# Shaping a nanobody against rubredoxin

The target is rubredoxin: MVKFCKKHDYSMEKWKCTLCDYVYDPAVGDPDGGIAPGTAFEDIPDGWVCPWCGASKDKFKKME

The starting nanobody, numbered sequentially along its chain: EVQLLESGGGEVQPGGSLRLSCAASGFTFSNYNMSWYRQAPGKQREWVSTILPSGSTKYAESVKGRFTISRDNAKNTLYLQMSSLRAEDTAVYYCAKINPLDDYDEDGPISWGQGTLVTVKP

Modelled complex:
Amino acid sequence: MVKFCKKHDYSMEKWKCTLCDYVYDPAVGDPDGGIAPGTAFEDIPDGWVCPWCGASKDKFKKME
Amino acid sequence: EVQLLESGGGEVQPGGSLRLSCAASGFTFSNYNMSWYRQAPGKQREWVSTILPSGSTKYAESVKGRFTISRDNAKNTLYLQMSSLRAEDTAVYYCAKINPLDDYDEDGPISWGQGTLVTVKP
């Protein structure tokens, strides 16, 4: 059924780098860094870093 | 092989200015996010500024309005113009290439220069 709540079913949550305020938007991805549009933050390989400041994924917080 | 060589460091008085340069080779310079970092004695290395291939610039709050990052893609050179320098700006400044995942095989997520020392005298 298509009526399940879309807001909470999307893995398309944005995440903010706590060191430099870069916002990862899954709809945009980070193509220049090797992350295609449509990639949930949770699916980004753990070695990826913030394209602005090089912070690791553990420095990011989910935006709600 | 990625090589980043910083220059332009030195001693300045408070309120003074310096321009740092970073000569880059071993990669297509114009395709990459380039950054400056700094590390003061006894402190962790901290991000200062990034310039994107588009020319868009980003700055740490502590340097906004005083520092200007720029690039000259024809010369494969990254610059940091520092103005209104303060004692807390004393640090070794590093040029950095932010690597996409596909490029991690040589240096990991960030390729580093060797650094250039900036000292702001009291």

Every structure and outcome here is a computed prediction, not a laboratory measurement.

## Around the target's Trp52

Problem: What does Thr50Met + Lys58Trp do in the binder's CDR2 loop?

Solution: The design scores far below the start, our baseline. Both original residues rest against target Trp52, and Thr50 hydrogen-bonds to its backbone. Bulkier replacements may crowd this spot, but no reliable complex emerges to show it.

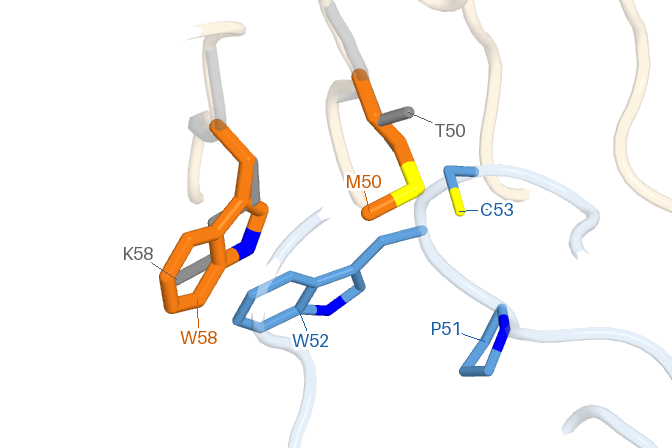
Thr50Met + Lys58Trp overlaid on the earlier pose, with old side chains gray, new ones orange, and target Pro51, Trp52 and Cys53 blue. These views use one predicted model apiece and draw its polar contacts as dashes; only those that persist from model to model count as bonds in the text.

Problem: How about Ile98Phe + Tyr104His in CDR3?

Solution: This is a better predicted binder and becomes the baseline. Ile98 met only target Pro51, whereas the broader ring covers Pro51 through Gly54. That plausibly outweighs losing hydrogen bonds from Tyr104 to target Gly47 and Val49, and from binder Ser35 to target Trp52.

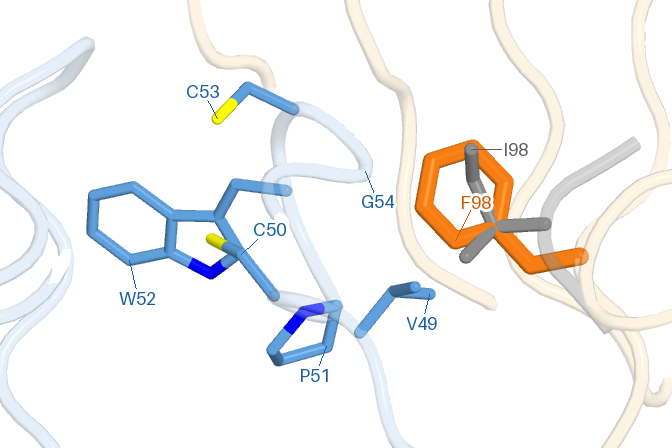
Ile98Phe beside target Val49 through Gly54.

Problem: What follows from Lys58Arg + Leu101Val?

Solution: The pair scores far below the baseline, with no dependable pose. Lys58 lay against target Trp52, and Leu101 against target Ile35, Pro45, Gly47 and Trp48. Shorter valine may underfill that nonpolar patch, though arginine could also be responsible.

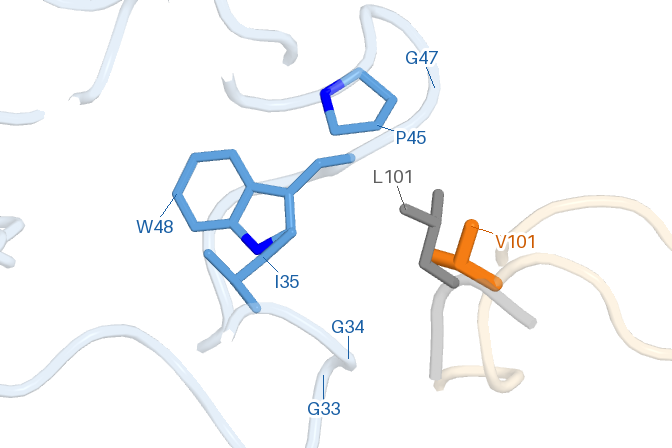
Leu101Val overlaid on the earlier pose near target Ile35, Pro45 and Trp48.

Problem: Where does Phe98Ile + Ile110Leu land?

Solution: It scores below the baseline. Leu110 improves on Ile110's faint contact with target Gly54, but position 98 stops reaching that glycine, and binder Pro100 leaves target Asp32. Leucine apparently cannot compensate for the missing ring.

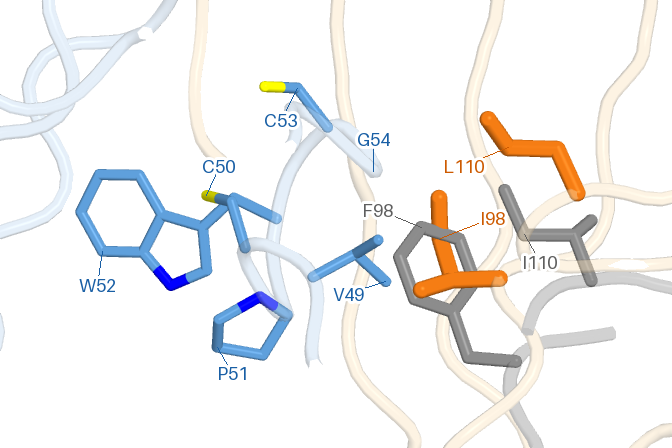
Phe98Ile + Ile110Leu beside target Val49 through Gly54.

## CDR3 and the patch from target Gly33 to Trp48

Problem: What happens with Phe98Ile + Leu101Ile?

Solution: The result is a poorer predicted binder. Ile101 keeps the backbone hydrogen bond to target Gly33 and trades target Ile35 for Gly34. Ile98 merely grazes target Val49 through Pro51, so lost packing there seems the likelier cost.

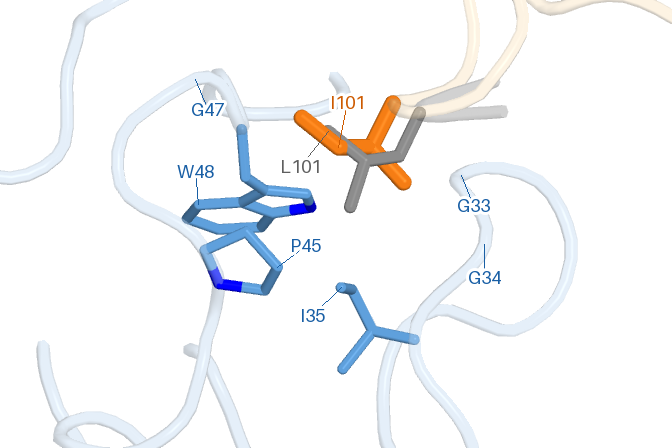
Leu101Ile near target Gly34, Ile35 and Trp48.

Problem: And Pro100Ala + Leu101Ile?

Solution: This design scores far below the baseline. Ile101 makes the same trade, while Ala100 keeps target Gly33 but loses Asp32. So small a contact change hardly explains the drop; perhaps proline's rigid ring holds CDR3 in shape.

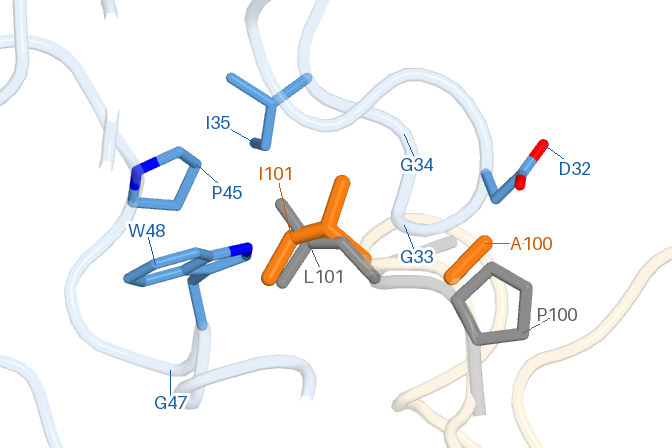
Pro100Ala + Leu101Ile near target Asp32, Gly33 and Trp48.

Problem: How does Leu101Ile + Asp105Thr fare?

Solution: It scores above the baseline, and both swaps carry forward. Ile101 again meets target Gly34 instead of Ile35, and position 105 makes no lasting contact either way. Binder Pro53 takes over target Asp32 from Pro100, and Phe98 gains target Val49. The interface may settle differently, but neither swap can be credited alone.

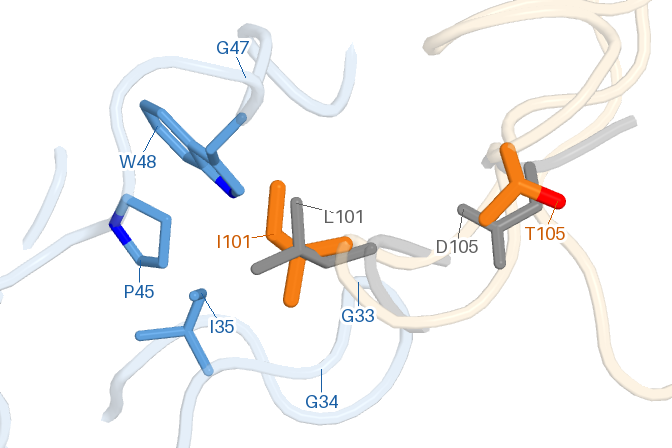
Leu101Ile + Asp105Thr with target Gly34, Pro45 and Trp48.

Problem: What comes of Thr50Phe + Ile101Asn?

Solution: This is a far poorer predicted binder, without a trustworthy pose. Phenylalanine lacks the hydroxyl that Thr50 can offer target Trp52's backbone, and asparagine puts a polar amide where Ile101 met target Pro45 and Trp48. Either could be costly.

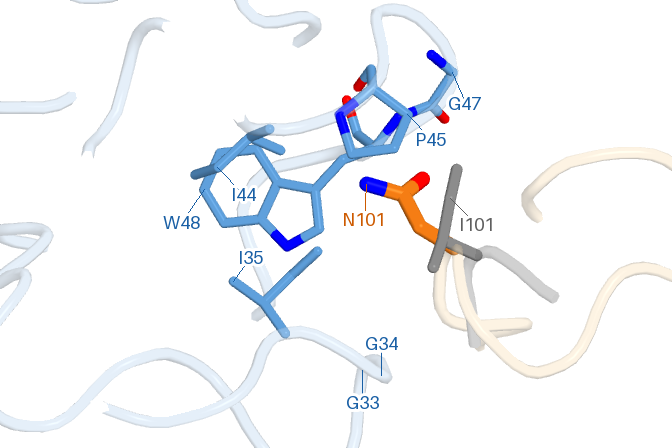
Ile101Asn overlaid on the earlier pose near target Gly34, Pro45 and Trp48.

Problem: What about Asn33Val + Pro100Ile, in CDR1 and CDR3?

Solution: The design scores far below the baseline and cannot be placed confidently. Valine's side chain cannot reproduce Asn33's hydrogen bond to target Pro51's backbone, and replacing Pro100, which lay on target Gly33, may loosen CDR3.

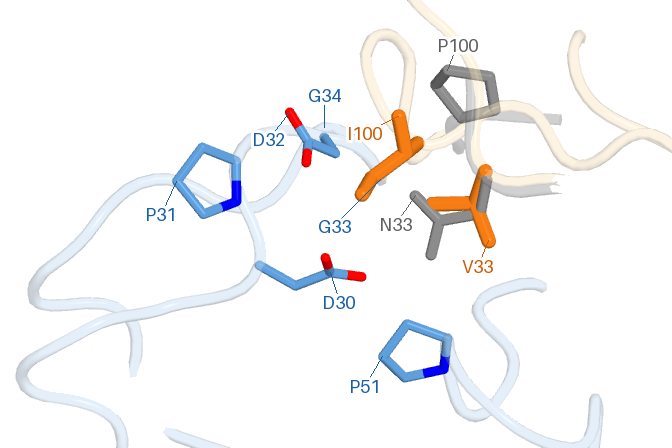
Asn33Val + Pro100Ile overlaid on the earlier pose near target Gly33 and Pro51.

Problem: Where does Phe98Ile + Ile101Leu leave the binder?

Solution: It scores far below the baseline. Position 98 retains only target Pro51, and position 101 loses target Gly34 and Trp48. Binder Ser35, Tyr37 and Ile110 gain contacts, apparently too little to offset that thinner packing.

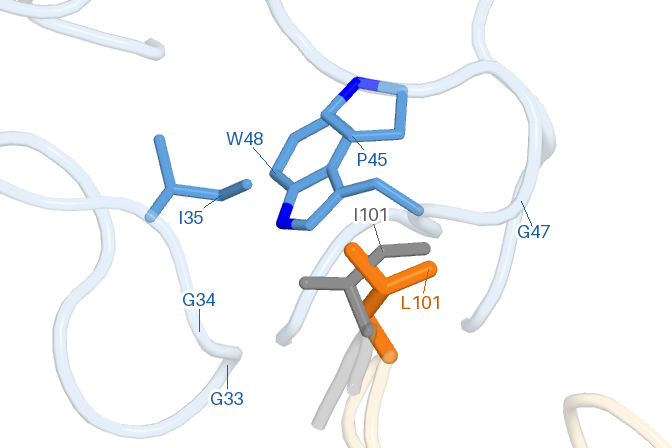
Ile101Leu near target Gly34, Pro45 and Trp48.

## CDR1, CDR2 and their neighbors

Problem: What does Asn33Asp + Ser35Tyr do in CDR1?

Solution: It makes a far poorer predicted binder, with no reliable pose. Aspartate cannot donate Asn33's hydrogen bond to target Pro51, and tyrosine may not fit where little Ser35 brushed target Trp52.

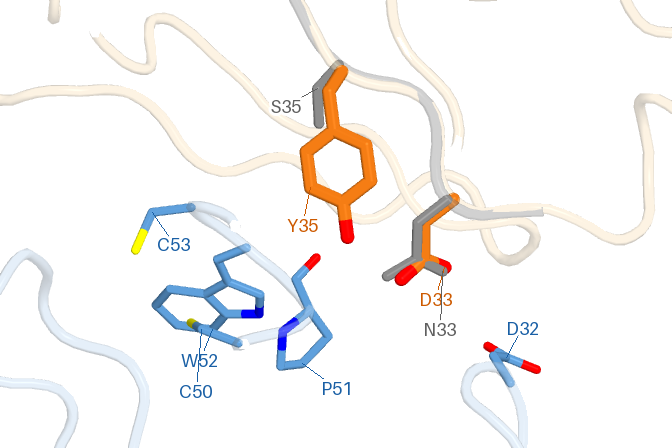
Asn33Asp + Ser35Tyr overlaid on the earlier pose near target Pro51 and Trp52.

Problem: How about Phe29Val + Asp102Gly, in CDR1 and CDR3?

Solution: The pair scores above the baseline and replaces it. Neither position steadily touches the target before or after, so contacts do not explain the gain.

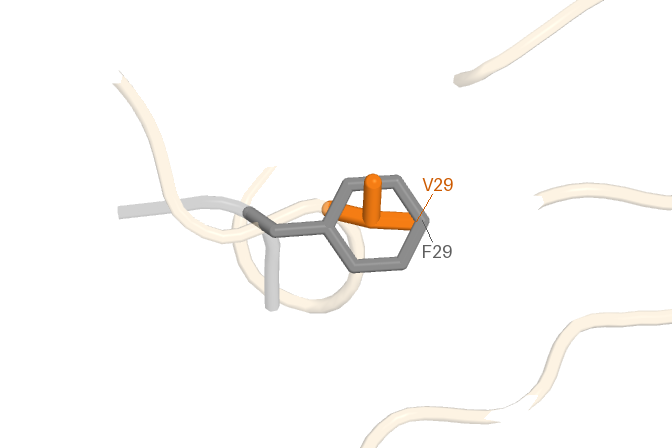
Phe29Val, with no target residue close enough to draw.

Problem: What happens in CDR2 with Pro53Lys + Lys58Phe?

Solution: This is a poorer predicted binder. The new residues still meet target Asp32 and Trp52, respectively, but no salt bridge appears between Lys53 and Asp32. Binder Asn33 loses its hydrogen bond to target Pro51, which may explain the decline.

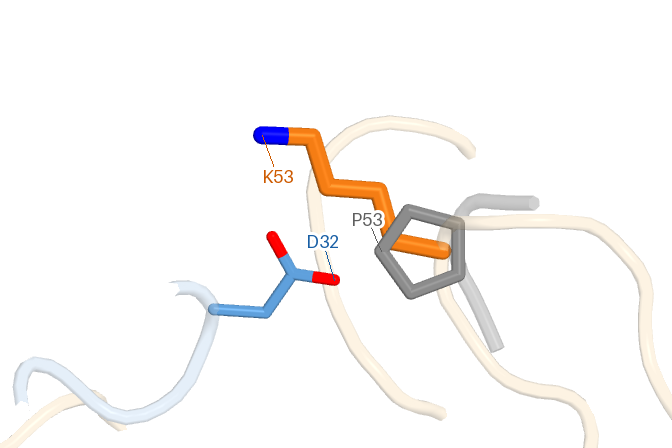
Pro53Lys beside target Asp32.

Problem: And Thr50Leu + Lys58Met?

Solution: It scores far below the baseline, and no convincing complex forms. Both old residues touched target Trp52. Like methionine and phenylalanine at position 50, leucine adds bulk and removes a hydroxyl, suggesting that a small polar residue suits this spot, though each had a companion swap.

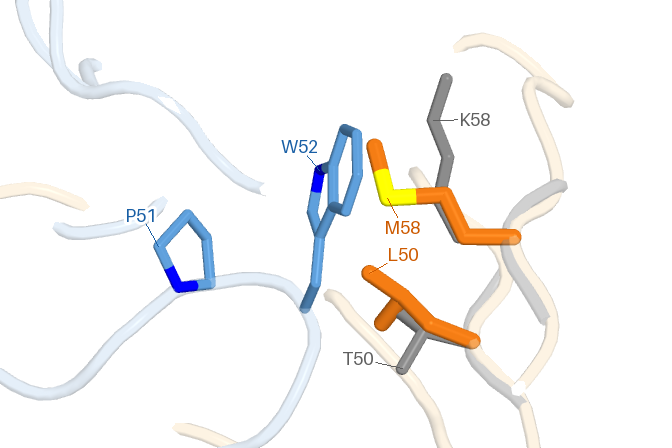
Thr50Leu + Lys58Met overlaid on the earlier pose near target Pro51 and Trp52.

Problem: How does Asn33His + Ile101Leu compare?

Solution: It is a far poorer predicted binder. His33 touches target Pro51 without asparagine's hydrogen bond, and Leu101 gives up target Gly34, Ile35 and Trp48, all reached by Ile101 in this baseline. Both losses may matter.

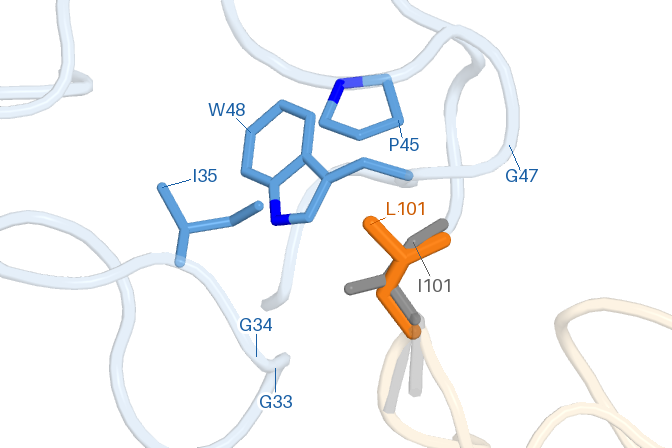
Ile101Leu near target Gly34, Ile35 and Trp48.

## Along the target's Gly47 to Gly54 loop

Problem: What follows from Lys58Ser + Ile110Tyr?

Solution: The design scores far below the baseline. Ser58 still meets target Trp52, and Tyr110 hydrogen-bonds to the backbone of target Gly54, which Ile110 only skimmed. However, binder Phe98 leaves target Pro51, Trp52 and Gly54 for Gly33, perhaps displaced by the tyrosine.

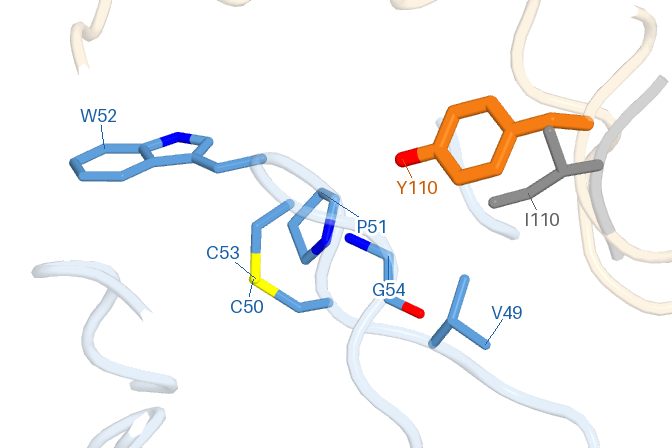
Ile110Tyr beside target Val49 through Gly54.

Problem: What does Phe98Ile + Ile101Leu do on the present baseline?

Solution: Again it scores far below. Ile98 only brushes the loop that phenylalanine covered, and Leu101 loses target Gly34, Ile35 and Trp48. Side-chain shape seems to matter beyond simple hydrophobicity.

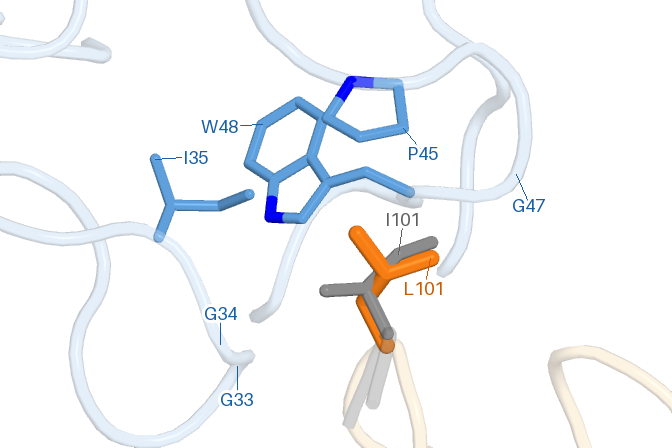
Ile101Leu with target Gly34, Ile35 and Trp48.

Problem: Where does Lys58Val + His104Gln land?

Solution: It scores about level with the baseline, which stays. Valine preserves the contact with target Trp52, and position 104 loses only a glancing touch of target Gly47. Neither lysine's charge nor histidine's ring appears essential.

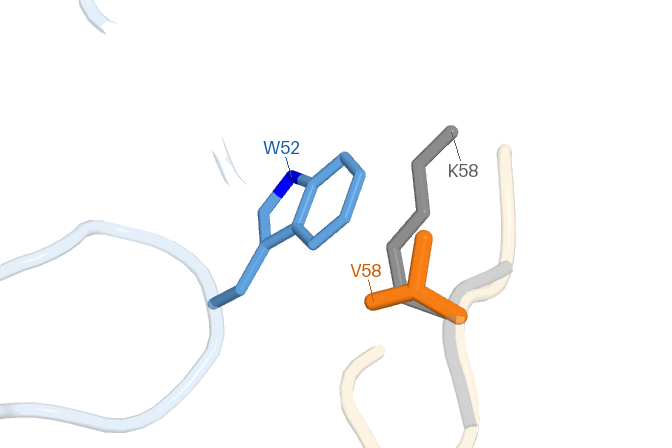
Lys58Val beside target Trp52.

Problem: What about Phe98Ile + His104Phe?

Solution: This is a far poorer predicted binder. Phe104, like histidine, hardly reaches target Gly47. Ile98 loses target Trp52 and Gly54 and only grazes Val49 and Pro51, the likelier cause.

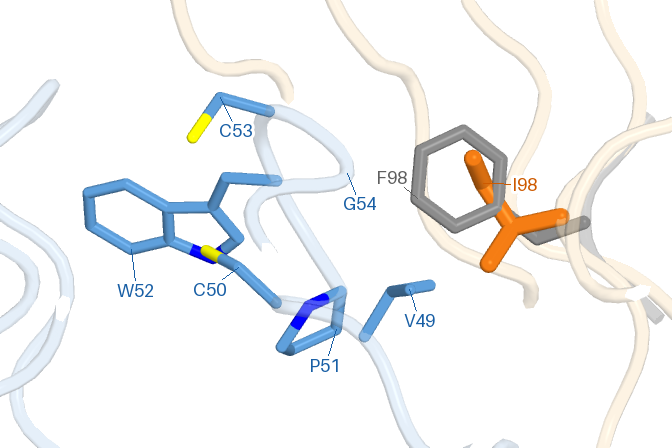
Phe98Ile beside target Val49 through Gly54.

## The whole interface

The best design carries Phe29Val + Ile98Phe + Leu101Ile + Asp102Gly + Tyr104His + Asp105Thr. It is a far better predicted binder than the start, with a confidently modelled interface.

Its sequence: EVQLLESGGGEVQPGGSLRLSCAASGFTVSNYNMSWYRQAPGKQREWVSTILPSGSTKYAESVKGRFTISRDNAKNTLYLQMSSLRAEDTAVYYCAKFNPIGDHTEDGPISWGQGTLVTVKP

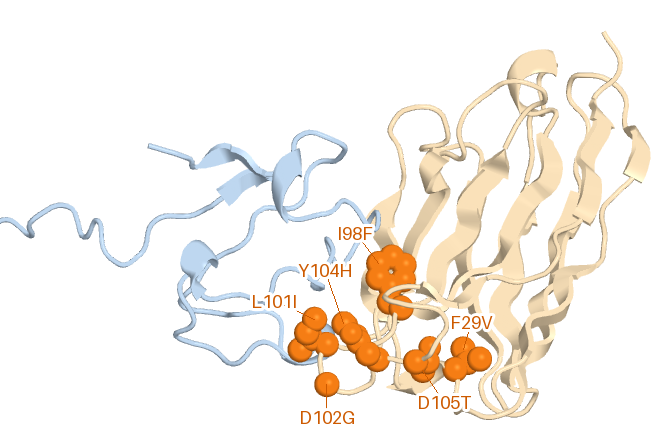
The final complex, with the target pale blue, the binder pale orange and side chains that differ from the start as orange spheres.

Because the swaps came in pairs, individual preferences are inferences. The predictions favor close nonpolar packing from CDR3: aromatic Phe98 across target Val49, Pro51, Trp52 and Gly54, rigid Pro100 on target Gly33, and branched Ile101 against the target's Pro45 and Trp48 patch.

They also favor small hydrogen-bond donors facing the target's backbone, namely binder Asn33 at Pro51 and binder Thr50 at Trp52. Framework Tyr37 and Trp47, never varied, bond to target Cys53 and Trp52. Binder positions 58 and 104 appear more tolerant.

The predictions disfavor bulk at binder positions 35, 50 and 110, replacing Asn33 or Pro100, a shorter or polar residue at 101, and giving up Phe98's packing for a contact elsewhere.